The target was a WYL domain-containing protein from Candidatus Woesearchaeota archaeon.

Target sequence: MIEDFIVQPQKMVLYCFSTEHLQKKDKVRFYYALKGRDGKTGIVKLAKIQHIGKGVLLVPYMYDEDVTQFFRVWNLNYKRQKVIVDEETDMVRKP

Starting minibinder: MNKKKVKELLKEFMKRFPATGVMMMELVMEKEPDESTKELGKRLYELMNPEQKSFAIQIIDAVNQ

Here is the predicted structure of the unmutated complex.
């Protein structure tokens, strides 16, 4: 298996955002929308987003427009950058 | 209304537009008491992009069946 050469680049969008300007109730509601009240129903899980760190999301390109719209409605300060990400694919690996 | 089709369409909307779907659920929970269901629906529709609006029309059609 040529596992070192079988890395499928994936189009993602890196989002860096801040909620510091929001009132406390809006921060709470935003994080409920982001992660879900139970950790299973938020956009992170549903849109297969990687929550890399505080204020940093890596979003599959297919959900980019949807996430941008989400941020605009919540009036967030954010930056976004389209990126190509090398990720481990479902290539065969020795157990 | 065609409840089975509405349920299927809402489920598919959440698969395709999960962030918008979650946003819309939060806006429903924040609805002002004096805002009618029709006014809320219009406000939600105006937040959608064209692809999402096209999908929402299918849901509205199923609701009206």
């Amino acid at each position: 298996m040529i596992e070192d050469f079988i890395v499928q680049p994936q189009k993602m969008v890196l989002y860096c955002f801040s909620t510091e300007h929001l009132q406390k109730k809006d921060k709470v509601r935003f994080y409920y929308a982001l992660k879900g009240r139970d950790g299973k129903t938020g956009i992170v899980k549903l849109a297969k987003i990687q929550h890399i760190g505080k204020g940093v999301l890596l979003v599959p390109y297919m959900y980019d427009e949807d996430v941008t719209q989400f941020f605009r409605v919540w009036n967030l300060n954010y930056k976004r950058q389209k990126v190509i990400v090398d990720e481990e694919t479902d290539m065969v690996r020795k157990p | 209304m065609n409840k089975k089709k509405v349920k299927e369409l809402l489920k598919e909307f959440m698969k395709r537009f999960p962030a918008t779907g979650v946003m819309m659920m939060e806006l429903v929970m924040e609805k002002e008491p004096d805002e009618s269901t029709k006014e809320l629906g219009k406000r939600l529709y105006e937040l959608m992009n064209p692809e999402q609006k096209s999908f929402a029309i299918q849901i509205i059609d199923a609701v009206n069946q």

Every verdict on binding here was computed from the interfaces of predicted structures, and nothing was measured.

The first round applied p.Met14Phe + p.Leu47Met to helices 1 and 3 of the binder, and computed binding was essentially unchanged. Both positions stayed hydrophobic, and neither design could be placed reliably on the target. The starting sequence remained the incumbent, the best design so far.

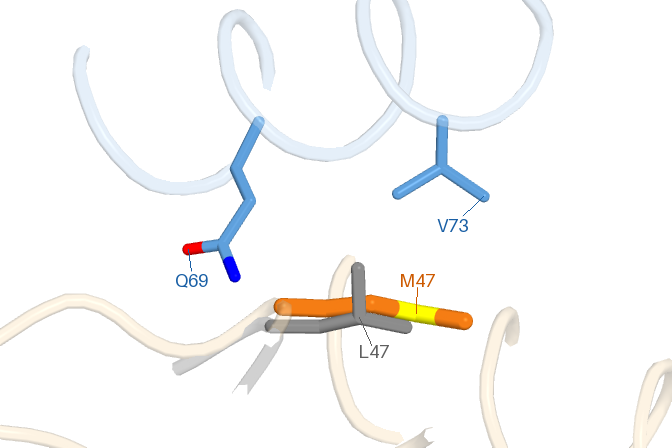
The binder's p.Leu47Met is shown with the old side chain in gray, the new one in orange, and target Gln69 and Val73 in blue. Dashes in these pictures mark polar contacts in a single prediction; the text follows the consensus of the predictions, so the two can differ.

Round two, p.Met23Lys + p.Met48Ala, came out behind in the prediction and was discarded. It put a charge into helix 2 and shortened a loop side chain, but without a dependable binding arrangement, no contact could explain the loss.

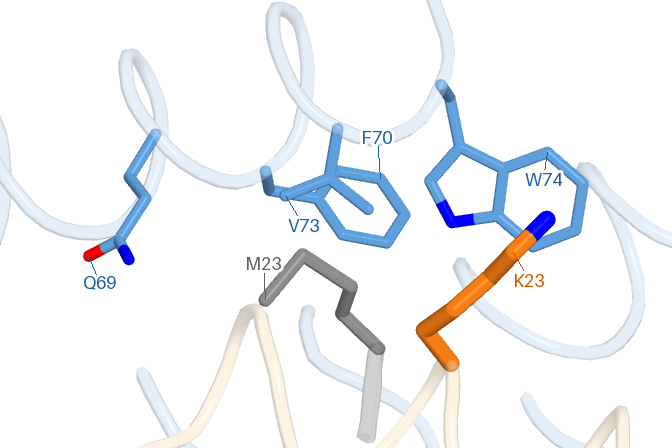
Binder mutation p.Met23Lys appears with target Gln69, Phe70, Val73 and Trp74.

In round three, p.Ala19Glu + p.Leu27Ile scored below the incumbent. Helix 2 acquired a negative charge and a β-branched side chain. Either could have mattered, as the binder's placement was still uncertain, and both were dropped.

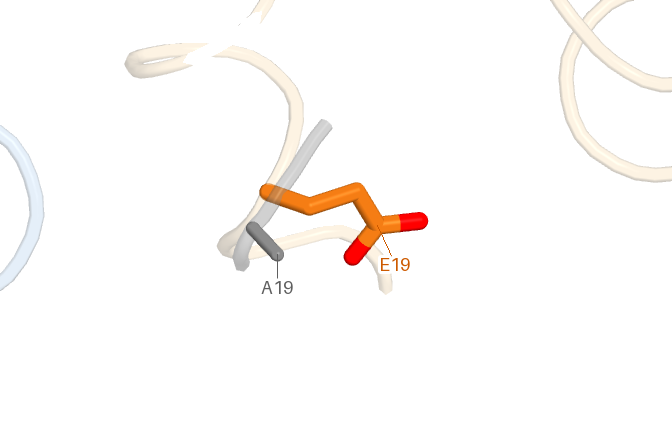
Mutation p.Ala19Glu is shown with the old binder laid onto the new pose.

Round four combined p.Phe17Tyr + p.Pro18Gly + p.Leu47Ala + p.Asn49Gln, for a predicted loss. Glycine may have loosened the start of helix 2, and alanine took hydrophobic surface from helix 3, but there was no trustworthy complex in which to check either idea. None of the mutations was kept.

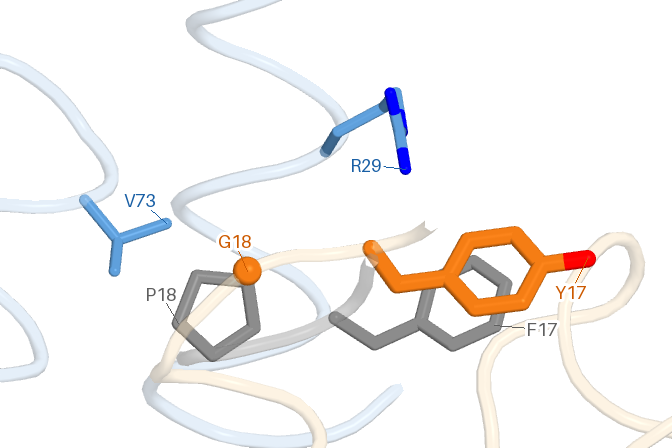
Mutations p.Pro18Gly + p.Phe17Tyr appear with target Arg29 and Val73, the old binder overlaid on the new pose.

With p.Leu47Ile alone, round five finished about level with the incumbent. Moving a branch point in this helix 3 side chain left the docking unresolved, and leucine stayed.

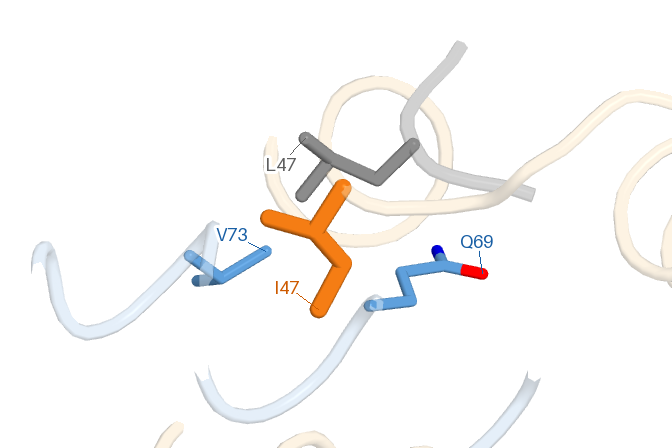
Target Gln69 and Val73 accompany the binder's p.Leu47Ile.

Round six, p.Lys15Val, made little difference to computed binding and was set aside. Removing a positive charge from helix 1 did not settle where the binder sat.

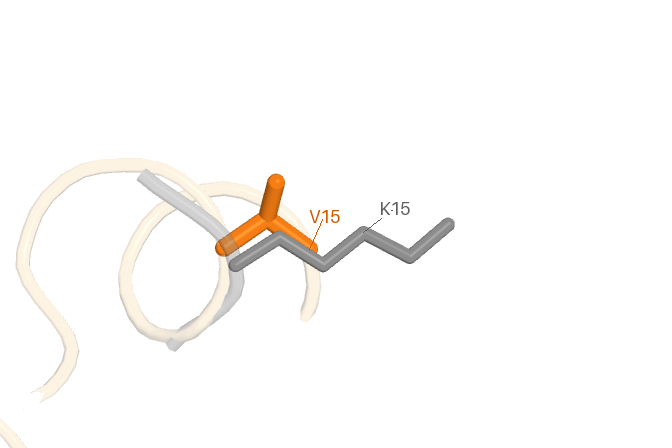
The binder's p.Lys15Val is seen close up.

In round seven, p.Thr37Ser scored alongside the incumbent. This helix 3 residue kept its hydroxyl and lost a methyl group, with no clear binding mode emerging, so threonine remained.

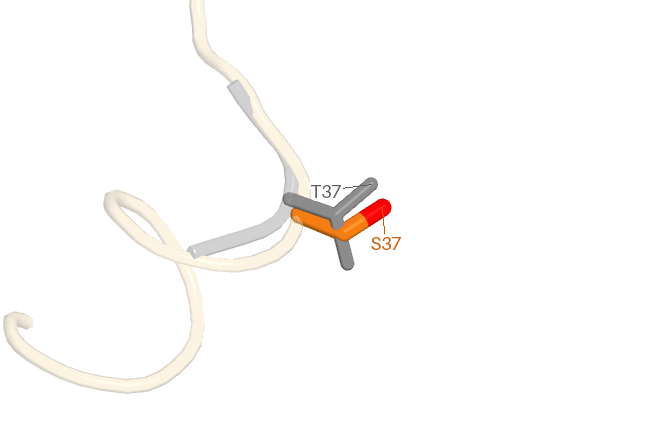
This view shows p.Thr37Ser in the binder.

Round eight tried p.Met29Val, and the prediction hardly moved. A shorter hydrophobic side chain late in helix 2 left the placement in doubt and was not adopted.

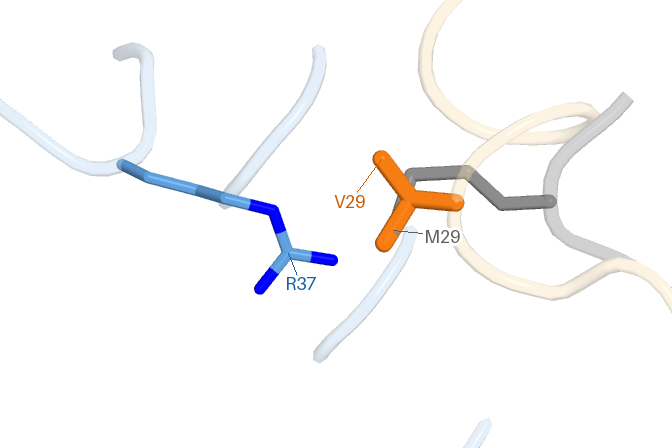
Binder mutation p.Met29Val is drawn with target Arg37.

Round nine, p.Glu26Thr, brought neither a predicted gain nor a loss. Replacing this helix 2 charge with a small polar group yielded no credible complex, and the starting design held its place.

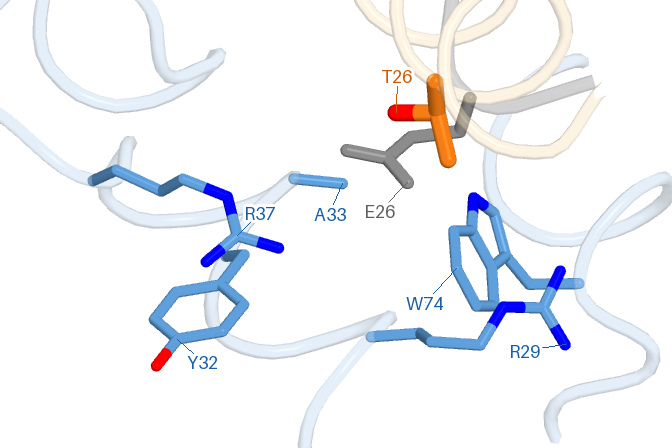
The binder's p.Glu26Thr appears with target Arg29, Tyr32, Ala33, Arg37 and Trp74.

Round ten tried p.Glu26Met, and computed binding went up sharply. The binder now had a defined position, with its Met26 resting against target Arg29, Ala33 and Trp74. Since threonine had also removed the charge, the likely benefit was methionine's long, flexible, nonpolar chain, which suits an alanine, an aromatic ring and the hydrocarbon stem of an arginine. This design became the incumbent.

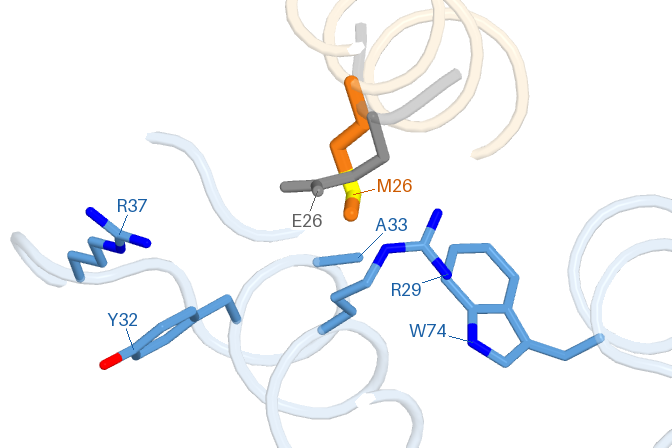
The binder's p.Glu26Met appears with target Arg29, Tyr32, Ala33, Arg37 and Trp74.

In round eleven, p.Arg16Lys left the modelled interface about as good as before. Both side chains at this helix 1 position only grazed target Tyr63 and Asp66, so exchanging one positive group for another probably had little to disturb. Arginine stayed.

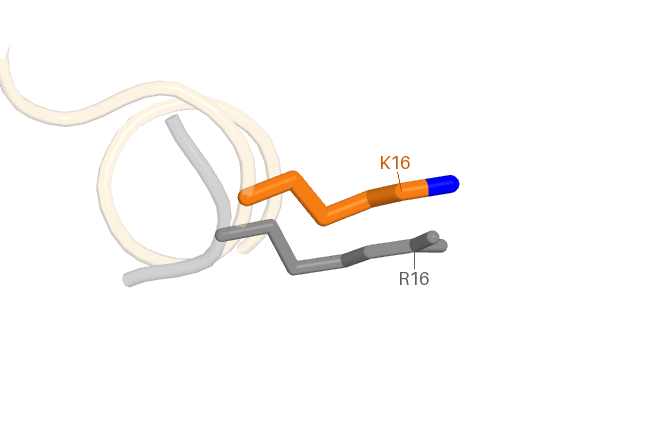
The close-up shows the binder's p.Arg16Lys.

Round twelve, p.Glu8Lys + p.Glu12Lys + p.Thr20Ala + p.Ile57Lys, roughly tied with the incumbent and was not retained. The lysines, like the residues they replaced, made no lasting target contact. In helix 2, binder Ala20 kept the backbone hydrogen bond to target Asp66 but lacked threonine's side-chain bond to it. Binder Leu47 also lost its packing against target Val73. These losses were apparently minor or offset.

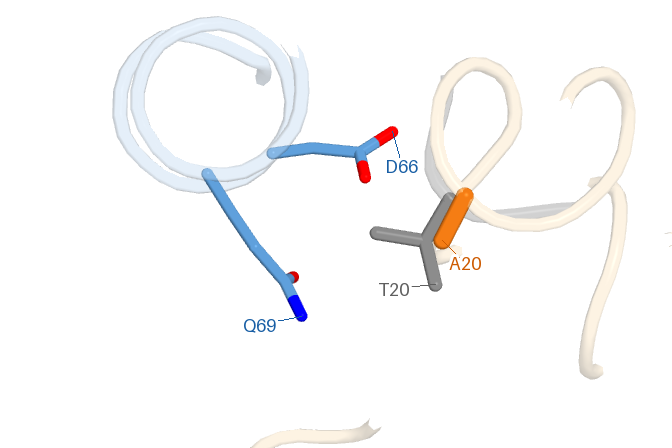
Binder mutation p.Thr20Ala is shown beside target Asp66 and Gln69.

Round thirteen introduced p.Met14Leu + p.Ala19Met + p.Met23Ile + p.Leu47Tyr, and computed binding held steady. Binder Leu14 sat more firmly against target Leu46, while binder Ile23 and Tyr47 added packing against target Phe70 and Arg72, respectively. Polar links to target Lys25 and Arg29 also appeared. However, binder Met19, in reaching target Ala47 and Tyr63, gave up alanine's contacts with target Val67 and Phe70 and its backbone hydrogen bond to Asp66. Binder Lys15 and Pro18 lost contacts too. Gains and losses plausibly cancelled, and the incumbent stood.

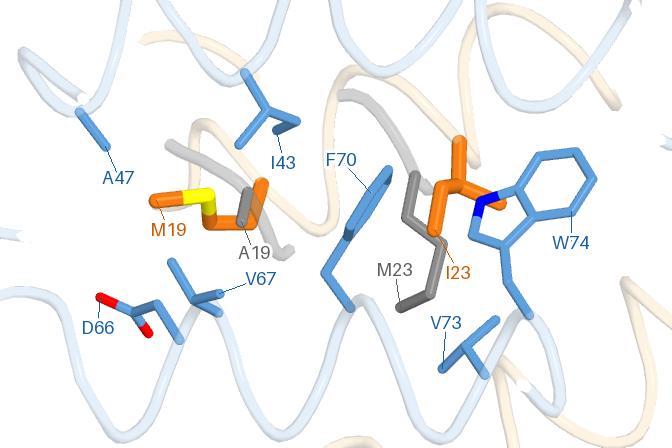
Binder mutations p.Ala19Met + p.Met23Ile appear with target Ile43, Ala47, Asp66, Val67, Phe70, Val73 and Trp74.

Round fourteen, p.Thr20Ala + p.Glu32Lys, came out ahead in the prediction and became the incumbent. Binder Ala20 again kept only the backbone bond to target Asp66, and binder loop residue 32 had no stable target contact before or after. The contacts therefore did not explain the gain. The threonine hydroxyl seemed dispensable, but neither mutation could be credited separately.

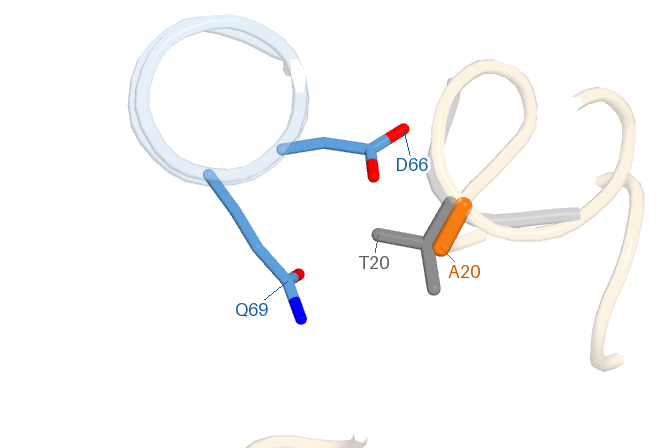
Target Asp66 and Gln69 are drawn beside the binder's p.Thr20Ala.

With p.Met26Glu + p.Val63Leu in round fifteen, the modelled interface deteriorated. Binder Met26 had nestled against target Arg29, Ala33 and Trp74, whereas glutamate merely brushed target Tyr32, Ala33 and Arg37. Binder position 63, in helix 4, made no consistent contact either way. Together with round ten, this suggested that a carboxylate was a poor substitute for nonpolar packing, even near arginines. Both mutations were rejected.

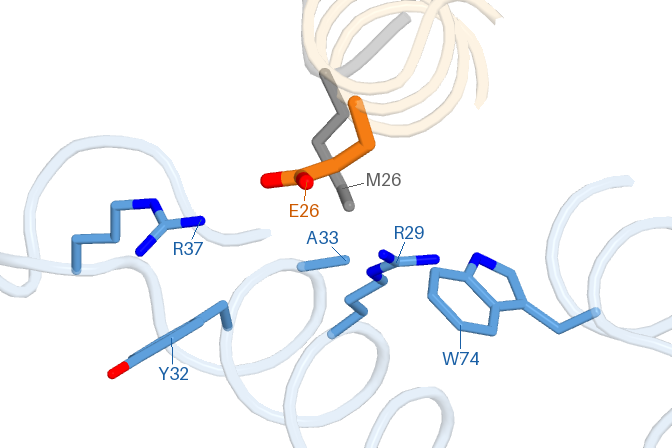
The binder's p.Met26Glu appears with target Arg29, Tyr32, Ala33, Arg37 and Trp74.

Round sixteen combined p.Lys4Arg + p.Ala20Leu + p.Thr37Ser + p.Lys53Arg, for a large predicted gain and a new incumbent. Binder Leu20 preserved the backbone bond to target Asp66 and, being longer than alanine, also lay against target Gln69. Binder Ser37 hydrogen-bonded to target Arg29, where threonine had lacked a regular partner. Neither new arginine engaged the target, nor had the lysines.

Elsewhere, binder Ser36 also bonded to target Arg29, and binder Asp34 formed a salt bridge with target Lys25. Binder Met23 shifted from target Val73 to Trp74, which binder Met26 no longer packed against, and binder Lys15 lost its backbone bond to target Tyr63. The added packing and polar network probably helped, but the mutations arrived together, and p.Thr37Ser alone had made no clear difference to the starting design.

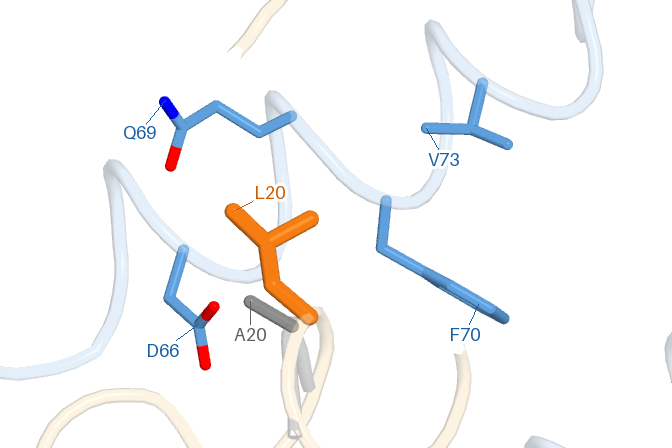
Binder mutation p.Ala20Leu is shown with target Asp66, Gln69, Phe70 and Val73.

In round seventeen, p.Met26Val + p.Arg43Trp scored far below the incumbent and was discarded. In helix 3, binder Arg43 had hydrogen-bonded to the backbone of target Arg72 and Val73. Tryptophan bonded to and leaned on Val73 but lost the Arg72 link. Binder Val26 still met target Ala33 and added Arg29 and Tyr32. The start of helix 2 changed partners too, gaining some contacts while binder Pro18 left target Ala47 and Tyr63 and binder Ala19 left target Ile43. Losing arginine's spread of hydrogen-bond donors, reseating helix 2, or both may have caused the drop.

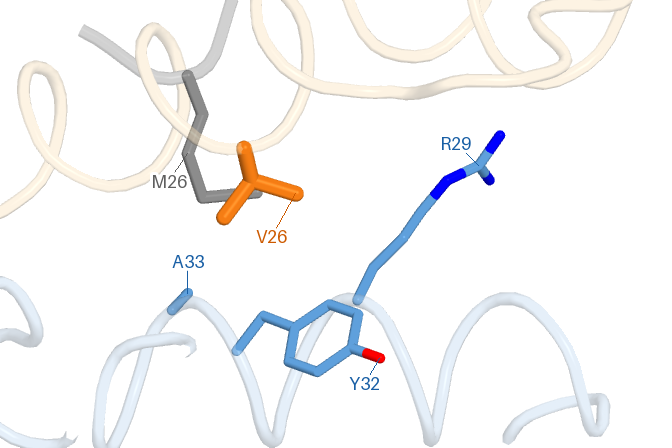
Binder mutation p.Met26Val is shown with target Arg29, Tyr32 and Ala33.

The best design overall came from round sixteen. Carrying p.Lys4Arg + p.Thr20Leu + p.Glu26Met + p.Glu32Lys + p.Thr37Ser + p.Lys53Arg, it scored far above the start and had a confidently predicted interface.

Final sequence: MNKRKVKELLKEFMKRFPALGVMMMMLVMEKKPDESSKELGKRLYELMNPEQRSFAIQIIDAVNQ

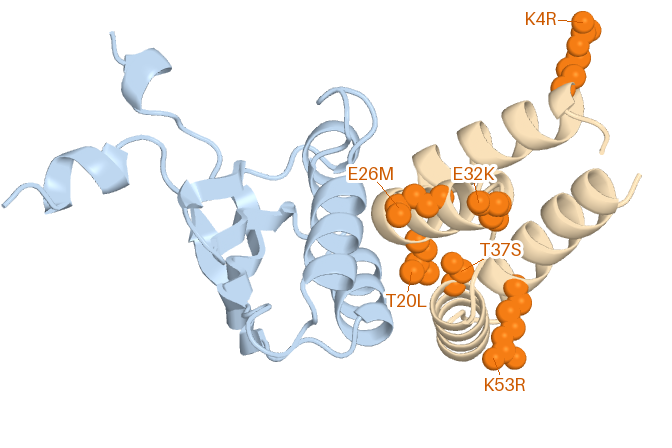
The whole final complex shows the target in pale blue, the binder in pale orange, and side chains that differ from the start as orange spheres.

Against this target, the predictions favored a nonpolar face on binder helix 2. There, Pro18, Ala19, Leu20, Val22, Met23 and Met26 covered a target surface including Ala33, Ile43, Leu46, Ala47, Tyr63, Phe70 and Trp74. Long, flexible methionine at binder position 26 had the clearest support. Small alanine at 19 and larger leucine at 20 fitted with backbone bonds to target Asp66, though neither was tested alone. Binder Leu40, Leu44 and Leu47 extended the packing over target Arg72, Val73 and Trp74.

Around that core, the favored design supplied polar partners: binder Glu30, Ser36 and Ser37 for target Arg29, binder Asp34 for target Lys25, binder Gln52 for target Gln69, and binder Arg43 for the target backbone at Arg72 and Val73. The predictions argued against glutamate or threonine at binder position 26. More tentatively, because these changes came in combinations, they disfavored glycine at 18, glutamate at 19, lysine at 23, valine at 26, tryptophan at 43 and alanine at 47.